The target is an AraC family transcriptional regulator from Bacteroidota, possibly a single domain of it.

Target sequence: MKIYIKNMVCIRCKMVVQEQLKKMSLHHTVVKLGEVEVTDPLTNTQLNEFRTGLLKFGLIVLDDKKSMLIDKIKKVIIELIHYENEPLGINFSVYLSKKLNHEYTYMANLFSEVEGVNVEHYMISHKIERVKELLVYDKLSLTEISYKLSYSSVAHLCNQFKKITGITPSDFKKSSIENYRQAG

Starting binder sequence: GLSFLEQFEKILEILKNSDDVTDKYIYKSFKRFYDRHKDFSDFAERFYNFYRGGKFLKRFLQLLEEVQ

Co-folded model of the target and the binder:
């Protein structure tokens, strides 16, 4: 059972959630920012106790519909970036809104409150991981990758990659190859 | 103590069994890397260089604290 929690965006918030679970004698749990995973489903009484205990600290347990929406947003992004072979023909916000049947701003605000990063940053993080795979494993050119992942230009891809990883895509590829040759 | 490779294998199992959609993809990514590199003595250095600055490395470090 996965439980989403709004406003849980710092390490201190994680400690508050962990302490509440301990107080309720719920020991087989995984706590990360914005969510708790429990081995066994909570009873309605346990869930209400958890919700009430966290509300004192400004932490808001999401209902089932909102929790499912967060999961759907993540799934759409992962499918788009990691599994789709062709770029979108339309704006991402329009695509997401149509696919999930919600206003984009509503979904984006909910996602930010739970995940602590906005939807765009979440998507960019996945794009950068995909760039690494396409460069090293699939050996695509920067031009091919920029088209595949809907970058406006190779320069846009390079700037964003460097901002996140600290090096250019070319230096990353070279570093990965040179470390392989110099190993051992 | 556990070697880095042994800790990595435990983290793979945690990710494999996760219900989180992001963790499921991270498992797929880390499994692919593991299968290609597990026999190299510098596995850890290769891993940190490949996943540098990324979201997946951040998740790995969180899980590493839990395994240790």

All structures and outcomes here are computed rather than measured, and real binding may differ.

## Variant 1: F8→Y

If the binder takes on F8→Y, its engagement with the target will likely be preserved. Neither ring makes steady target contact from this site in helix 1, so the added hydroxyl has no partner there. The starting design remains the reference, the best design so far.

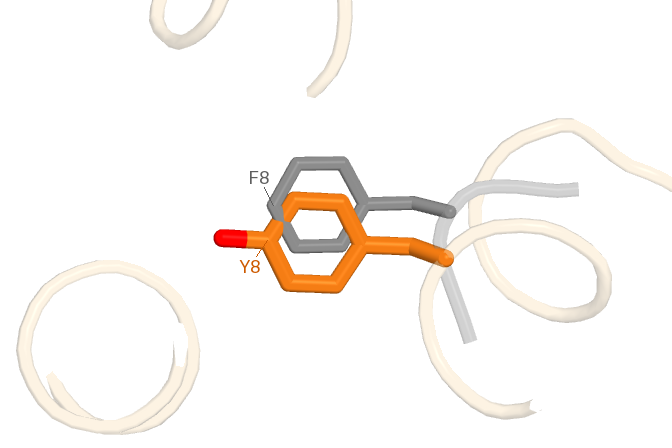
F8→Y, with no target residue near enough to draw; close-ups show the old side chain in gray, the new in orange and target residues in blue. These views use one predicted model apiece and draw its polar contacts as dashes; the text counts only contacts that most of the models share.

## Variant 2: G53→E

With G53→E, predicted binding drops sharply. The loop glycine only brushes target I164 and T165. Glutamate packs against T165, but binder F50 loses its backbone hydrogen bond to target K132. The loop may need glycine's small size or backbone flexibility, and the mutation is not kept.

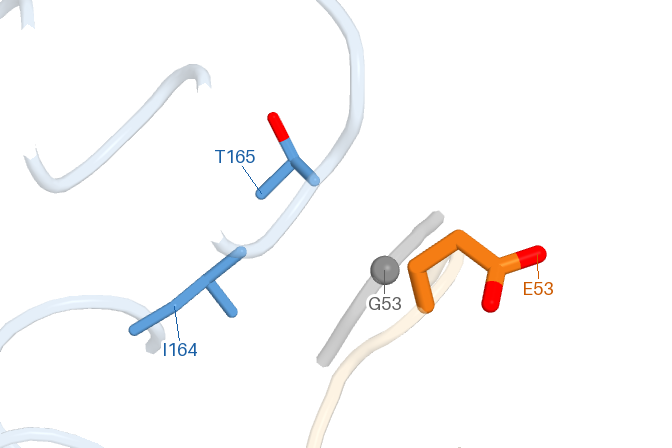
G53→E with target I164 and T165.

## Variant 3: F40→R

The loop mutation F40→R strengthens predicted binding. Phenylalanine grazes target Y180 and A183, whereas arginine hydrogen-bonds to the backbone of target N179. Elsewhere, binder F50 gains packing on target E133, binder V21 trades target I78 for D71, and binder D20 and H37 lose contacts with target K2 and Y180, respectively. A polar side chain may suit this peripheral site better, though these shifts obscure the cause. This variant becomes the reference.

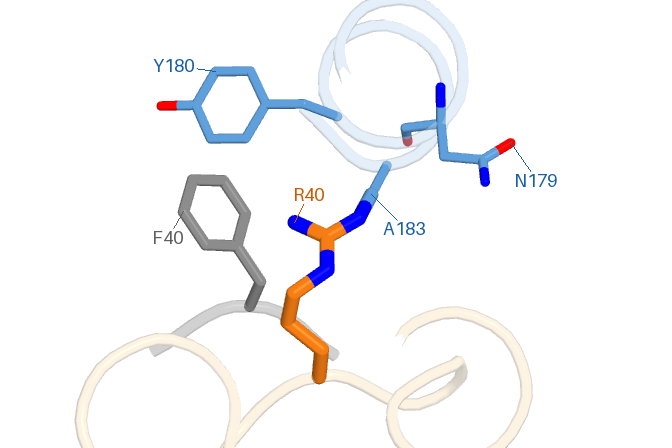
F40→R with target N179, Y180 and A183.

## Variant 4: F33→Y

The F33→Y variant's computed affinity appears about the same as the reference's. Both rings, in helix 2, make only marginal contact with target Y137, and the hydroxyl finds no hydrogen-bond partner on the target. The reference keeps F33.

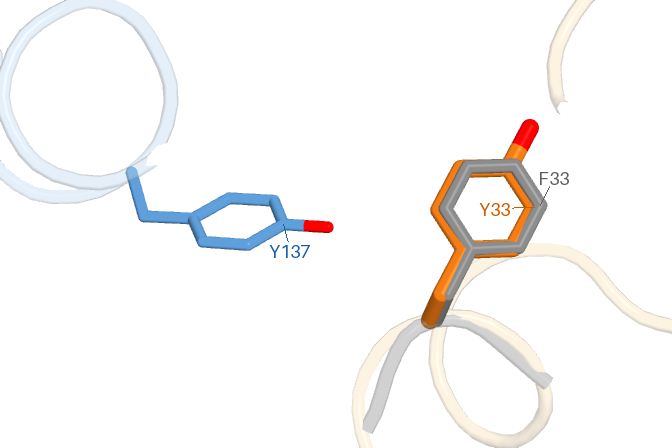
F33→Y with target Y137.

## Variant 5: K55→M

If the binder takes on K55→M, its engagement with the target will likely be enhanced. In the reference, this helix 4 lysine packs only against target S125. Methionine lies along target Y122, S125, H126 and E129, and both it and binder F56 gain backbone hydrogen bonds to E129.

A flexible, uncharged side chain probably settles against this helical surface more readily than lysine, whose charge is costly to bury. The improvement comes despite the loss of binder F50's backbone bond to target K132. The new reference carries both R40 and M55.

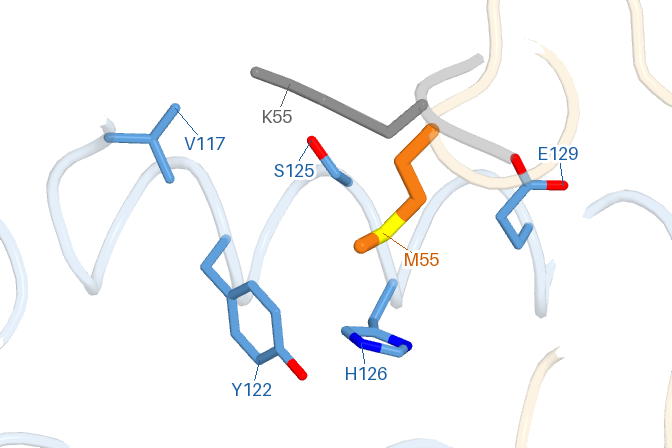
K55→M with target V117, Y122, S125, H126 and E129.

## Variant 6: R32→W

With R32→W, predicted binding stays about level. Tryptophan in helix 2 packs against target Y137, as arginine does, and binder H37 gains a hydrogen bond to the same tyrosine. The large ring brings no evident advantage and is not adopted.

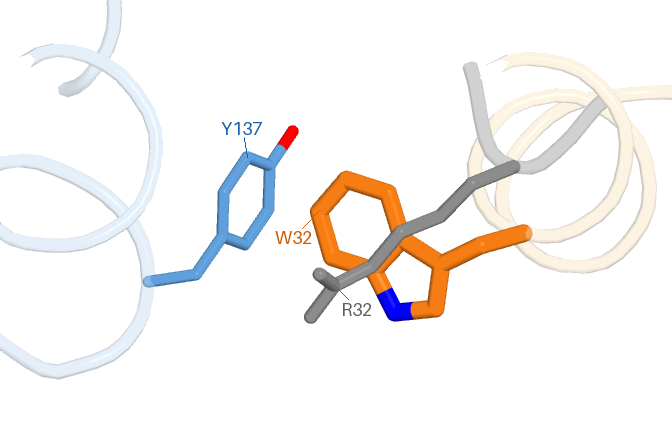
R32→W with target Y137.

## Variant 7: R40→E

The charge reversal R40→E leaves modelled binding essentially as it is. In the current reference, the loop arginine merely skims target A183 and G184, and glutamate has no steady contact. The earlier gain may therefore owe more to replacing phenylalanine than to positive charge or the bond to target N179. R40 stays.

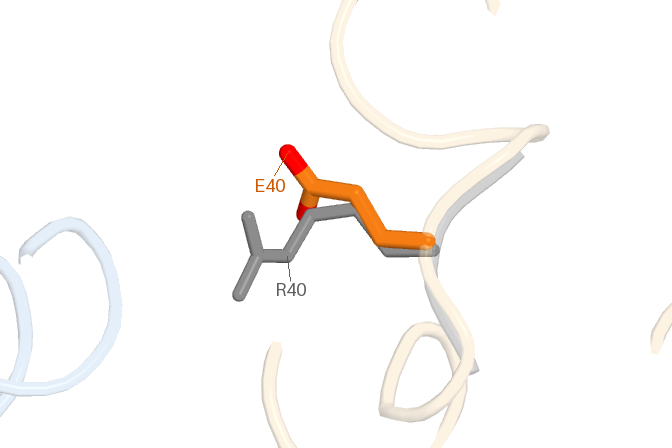
R40→E, with the old binder laid onto the new pose and no target residue near enough to draw.

## Variant 8: F56→Y

The F56→Y variant's predicted affinity seems similar to the reference's. Tyrosine retains this helix 4 position's packing on target H126 and E129 and its backbone bond to E129, while adding hydrogen bonds to target H82 and H126. Binder F50 recovers its bond to target K132, but binder M55 stops packing on E129. These changes may offset each other, and F56 is retained.

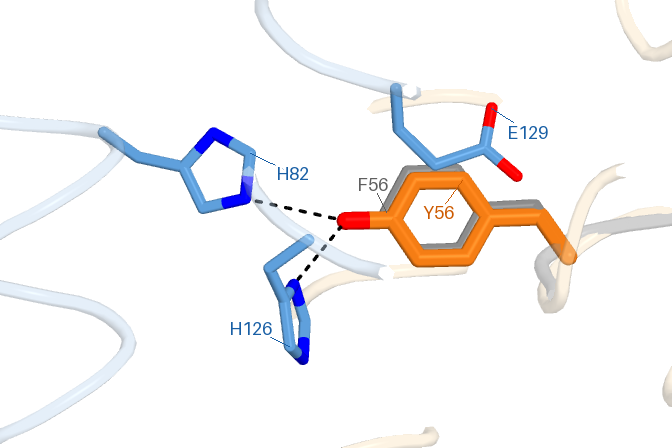
F56→Y with target H82, H126 and E129.

## Variant 9: V21→P

If the binder takes on V21→P, its engagement will likely hold steady. Both residues pack against target D71, K74 and K75 from the start of helix 2, where proline is generally tolerated. Binder S29 gains a hydrogen bond to target E133, while binder D20 approaches the like-charged target D71. The reference is unchanged.

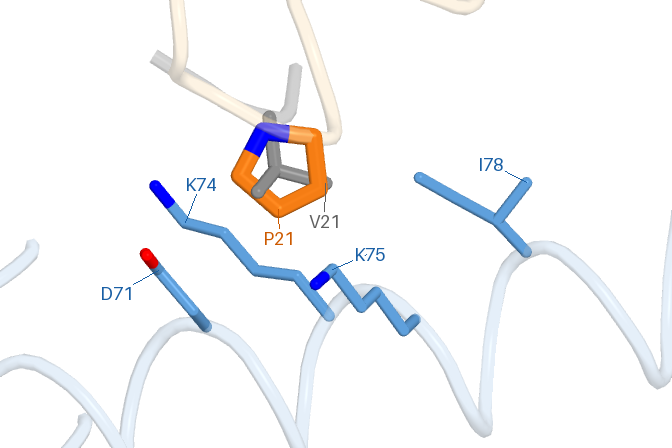
V21→P with target D71, K74, K75 and I78.

## Variant 10: Y51→F

With Y51→F, computed binding hardly moves. This helix 3 residue hydrogen-bonds to target K132 through the backbone, and the bond survives removal of the hydroxyl, which appears dispensable. The mutation is not carried forward.

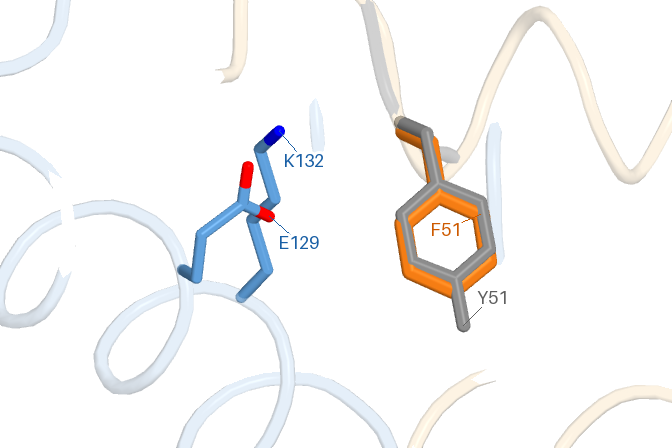
Y51→F with target E129 and K132.

## Variant 11: Y51→I

At the same position, Y51→I weakens predicted binding. The backbone bond to target K132 gives way to a faint contact. Binder F50 regains its own bond to K132 but loses packing on target E133, and binder M55 loses both its packing and its backbone bond to target E129.

Since phenylalanine is tolerated, an aromatic ring probably helps position this part of the binder in a way that the shorter, β-branched isoleucine cannot. Y51 stays.

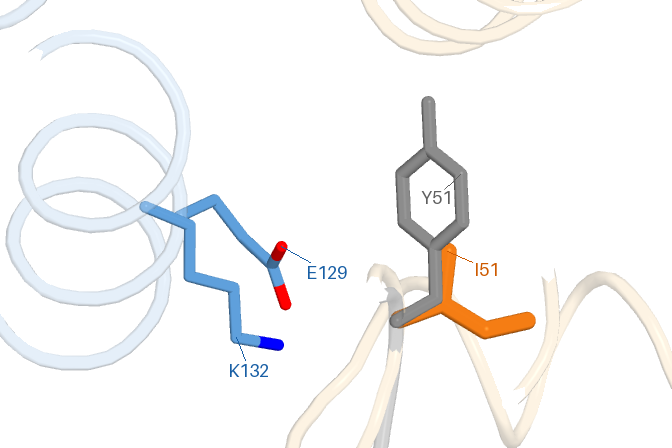
Y51→I with target E129 and K132.

## Variant 12: H37→F

The H37→F variant's modelled affinity appears to match the reference's. The helix 2 histidine has no steady target contact, whereas phenylalanine packs against target Y180. This aromatic pairing at the interface edge seems to add little, and it is not kept.

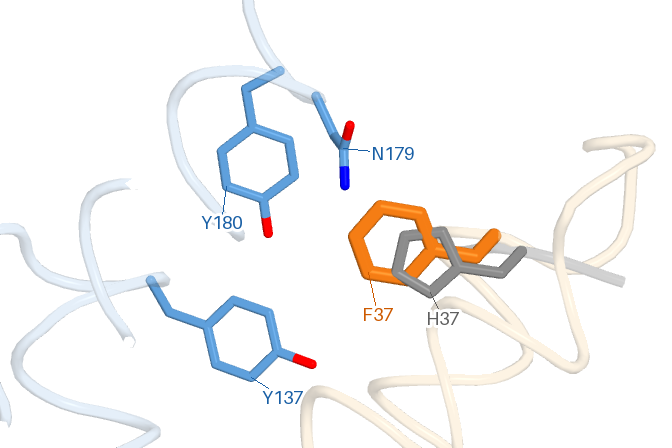
H37→F with target Y137, N179 and Y180.

## Variant 13: S29→N

If the binder takes on S29→N, its engagement will likely be much the same. In helix 2, serine scarcely reaches target E133, while the longer asparagine hydrogen-bonds to it. Binder R32 trades packing on target Y137 for a salt bridge to E133, and binder K28 and R52 lose hydrogen bonds to target Y83 and T165, respectively. Gains and losses may cancel, and S29 remains.

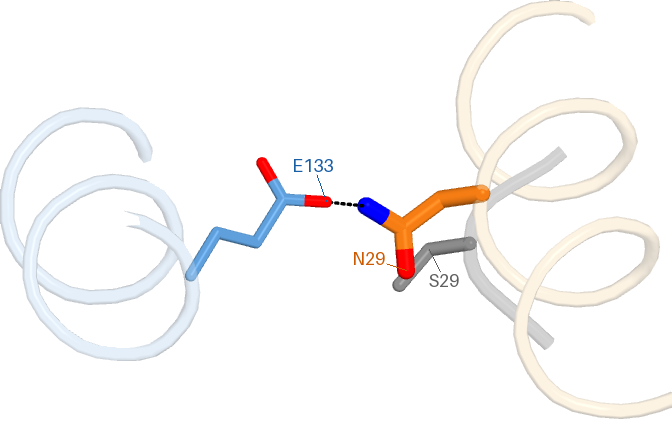
S29→N with target E133.

## Variant 14: R46→E

With R46→E, predicted binding is roughly unchanged. The helix 3 arginine packs against target N179, and glutamate makes no steady contact. Neither that packing nor the positive charge seems important, and the reference stands.

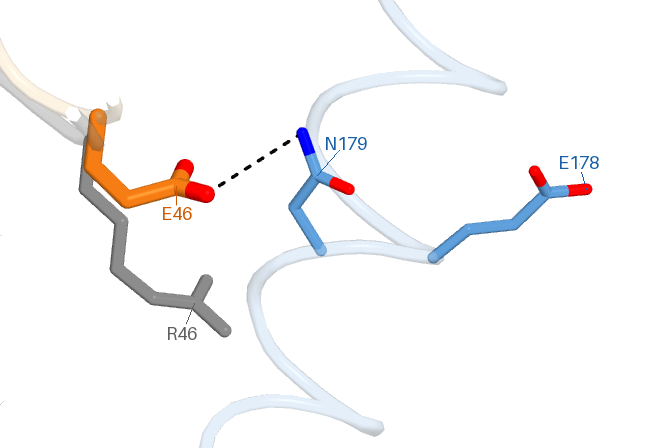
R46→E with target E178 and N179.

## Variant 15: R36→K

The conservative mutation R36→K leaves computed binding about where it is. Both helix 2 side chains pack against target Y137, suggesting that arginine's guanidinium group is not required. Lysine is not adopted.

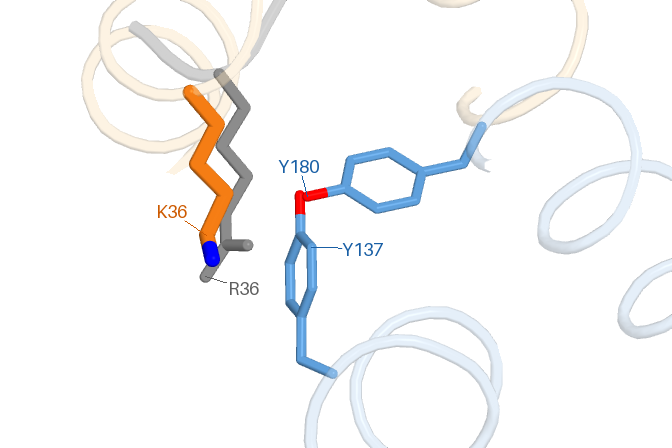
R36→K with target Y137 and Y180.

## Variant 16: R32→Q

The R32→Q variant's expected affinity seems comparable to the reference's. Neutral glutamine packs against target Y137, as arginine and tryptophan do, so this contact apparently needs neither charge nor a ring. R32 is retained.

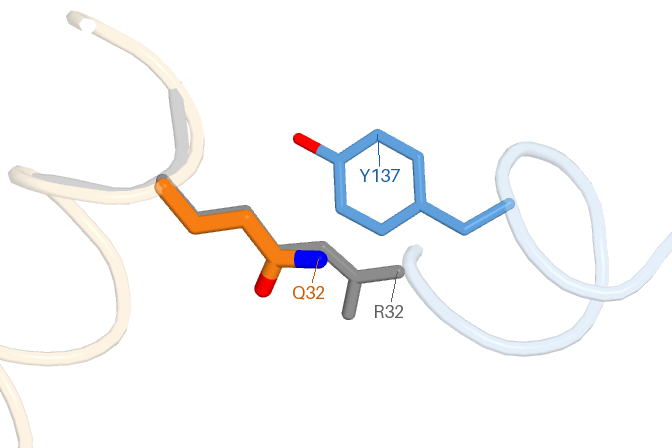
R32→Q with target Y137.

## Variant 17: R36→L

If the binder takes on R36→L, its engagement will likely be maintained. Leucine keeps the packing on target Y137, which probably relies on the hydrocarbon portion common to leucine, lysine and arginine. The reference keeps R36.

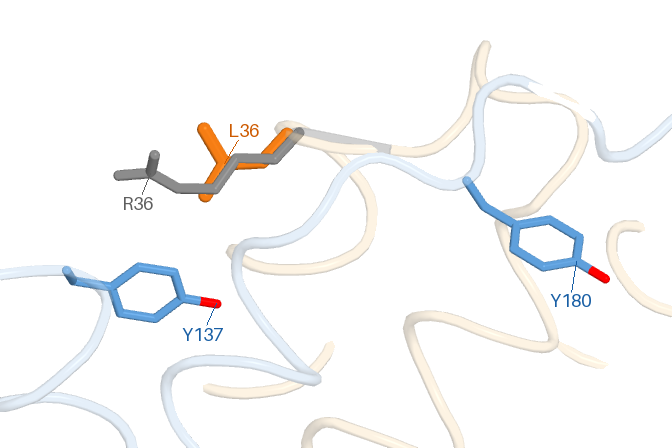
R36→L with target Y137 and Y180.

## Best design and target preferences

The best design combines F40→R and K55→M. It is predicted to bind far better than the starting design, with a confidently modelled interface.

Final binder sequence: GLSFLEQFEKILEILKNSDDVTDKYIYKSFKRFYDRHKDRSDFAERFYNFYRGGMFLKRFLQLLEEVQ

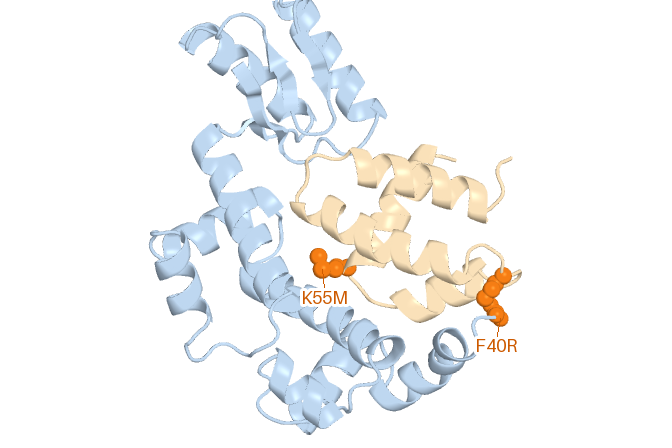
The final complex, with the target in pale blue, the binder in pale orange and side chains that differ from the start as orange spheres.

The predictions favor a flexible, nonpolar side chain at binder position 55, lying along target Y122, S125, H126 and E129, with phenylalanine or tyrosine beside it at 56. They also favor an aromatic ring at 51, whose backbone bonds to target K132, and glycine over glutamate at 53. Binder F50, against target K132, E133, V136, Y137 and F172, and binder Y25, against target I78, H82 and Y83, supply broad aromatic packing, although neither is tested by mutation.

The remaining sites look more permissive. Binder position 21 accepts valine or proline, positions 32 and 36 meet target Y137 with charged or neutral side chains, and position 40 accepts either charge. Extra hydrogen bonds alone do not reliably improve predicted binding. The choices to avoid are glutamate at 53, isoleucine at 51, and a return to lysine at 55 or phenylalanine at 40.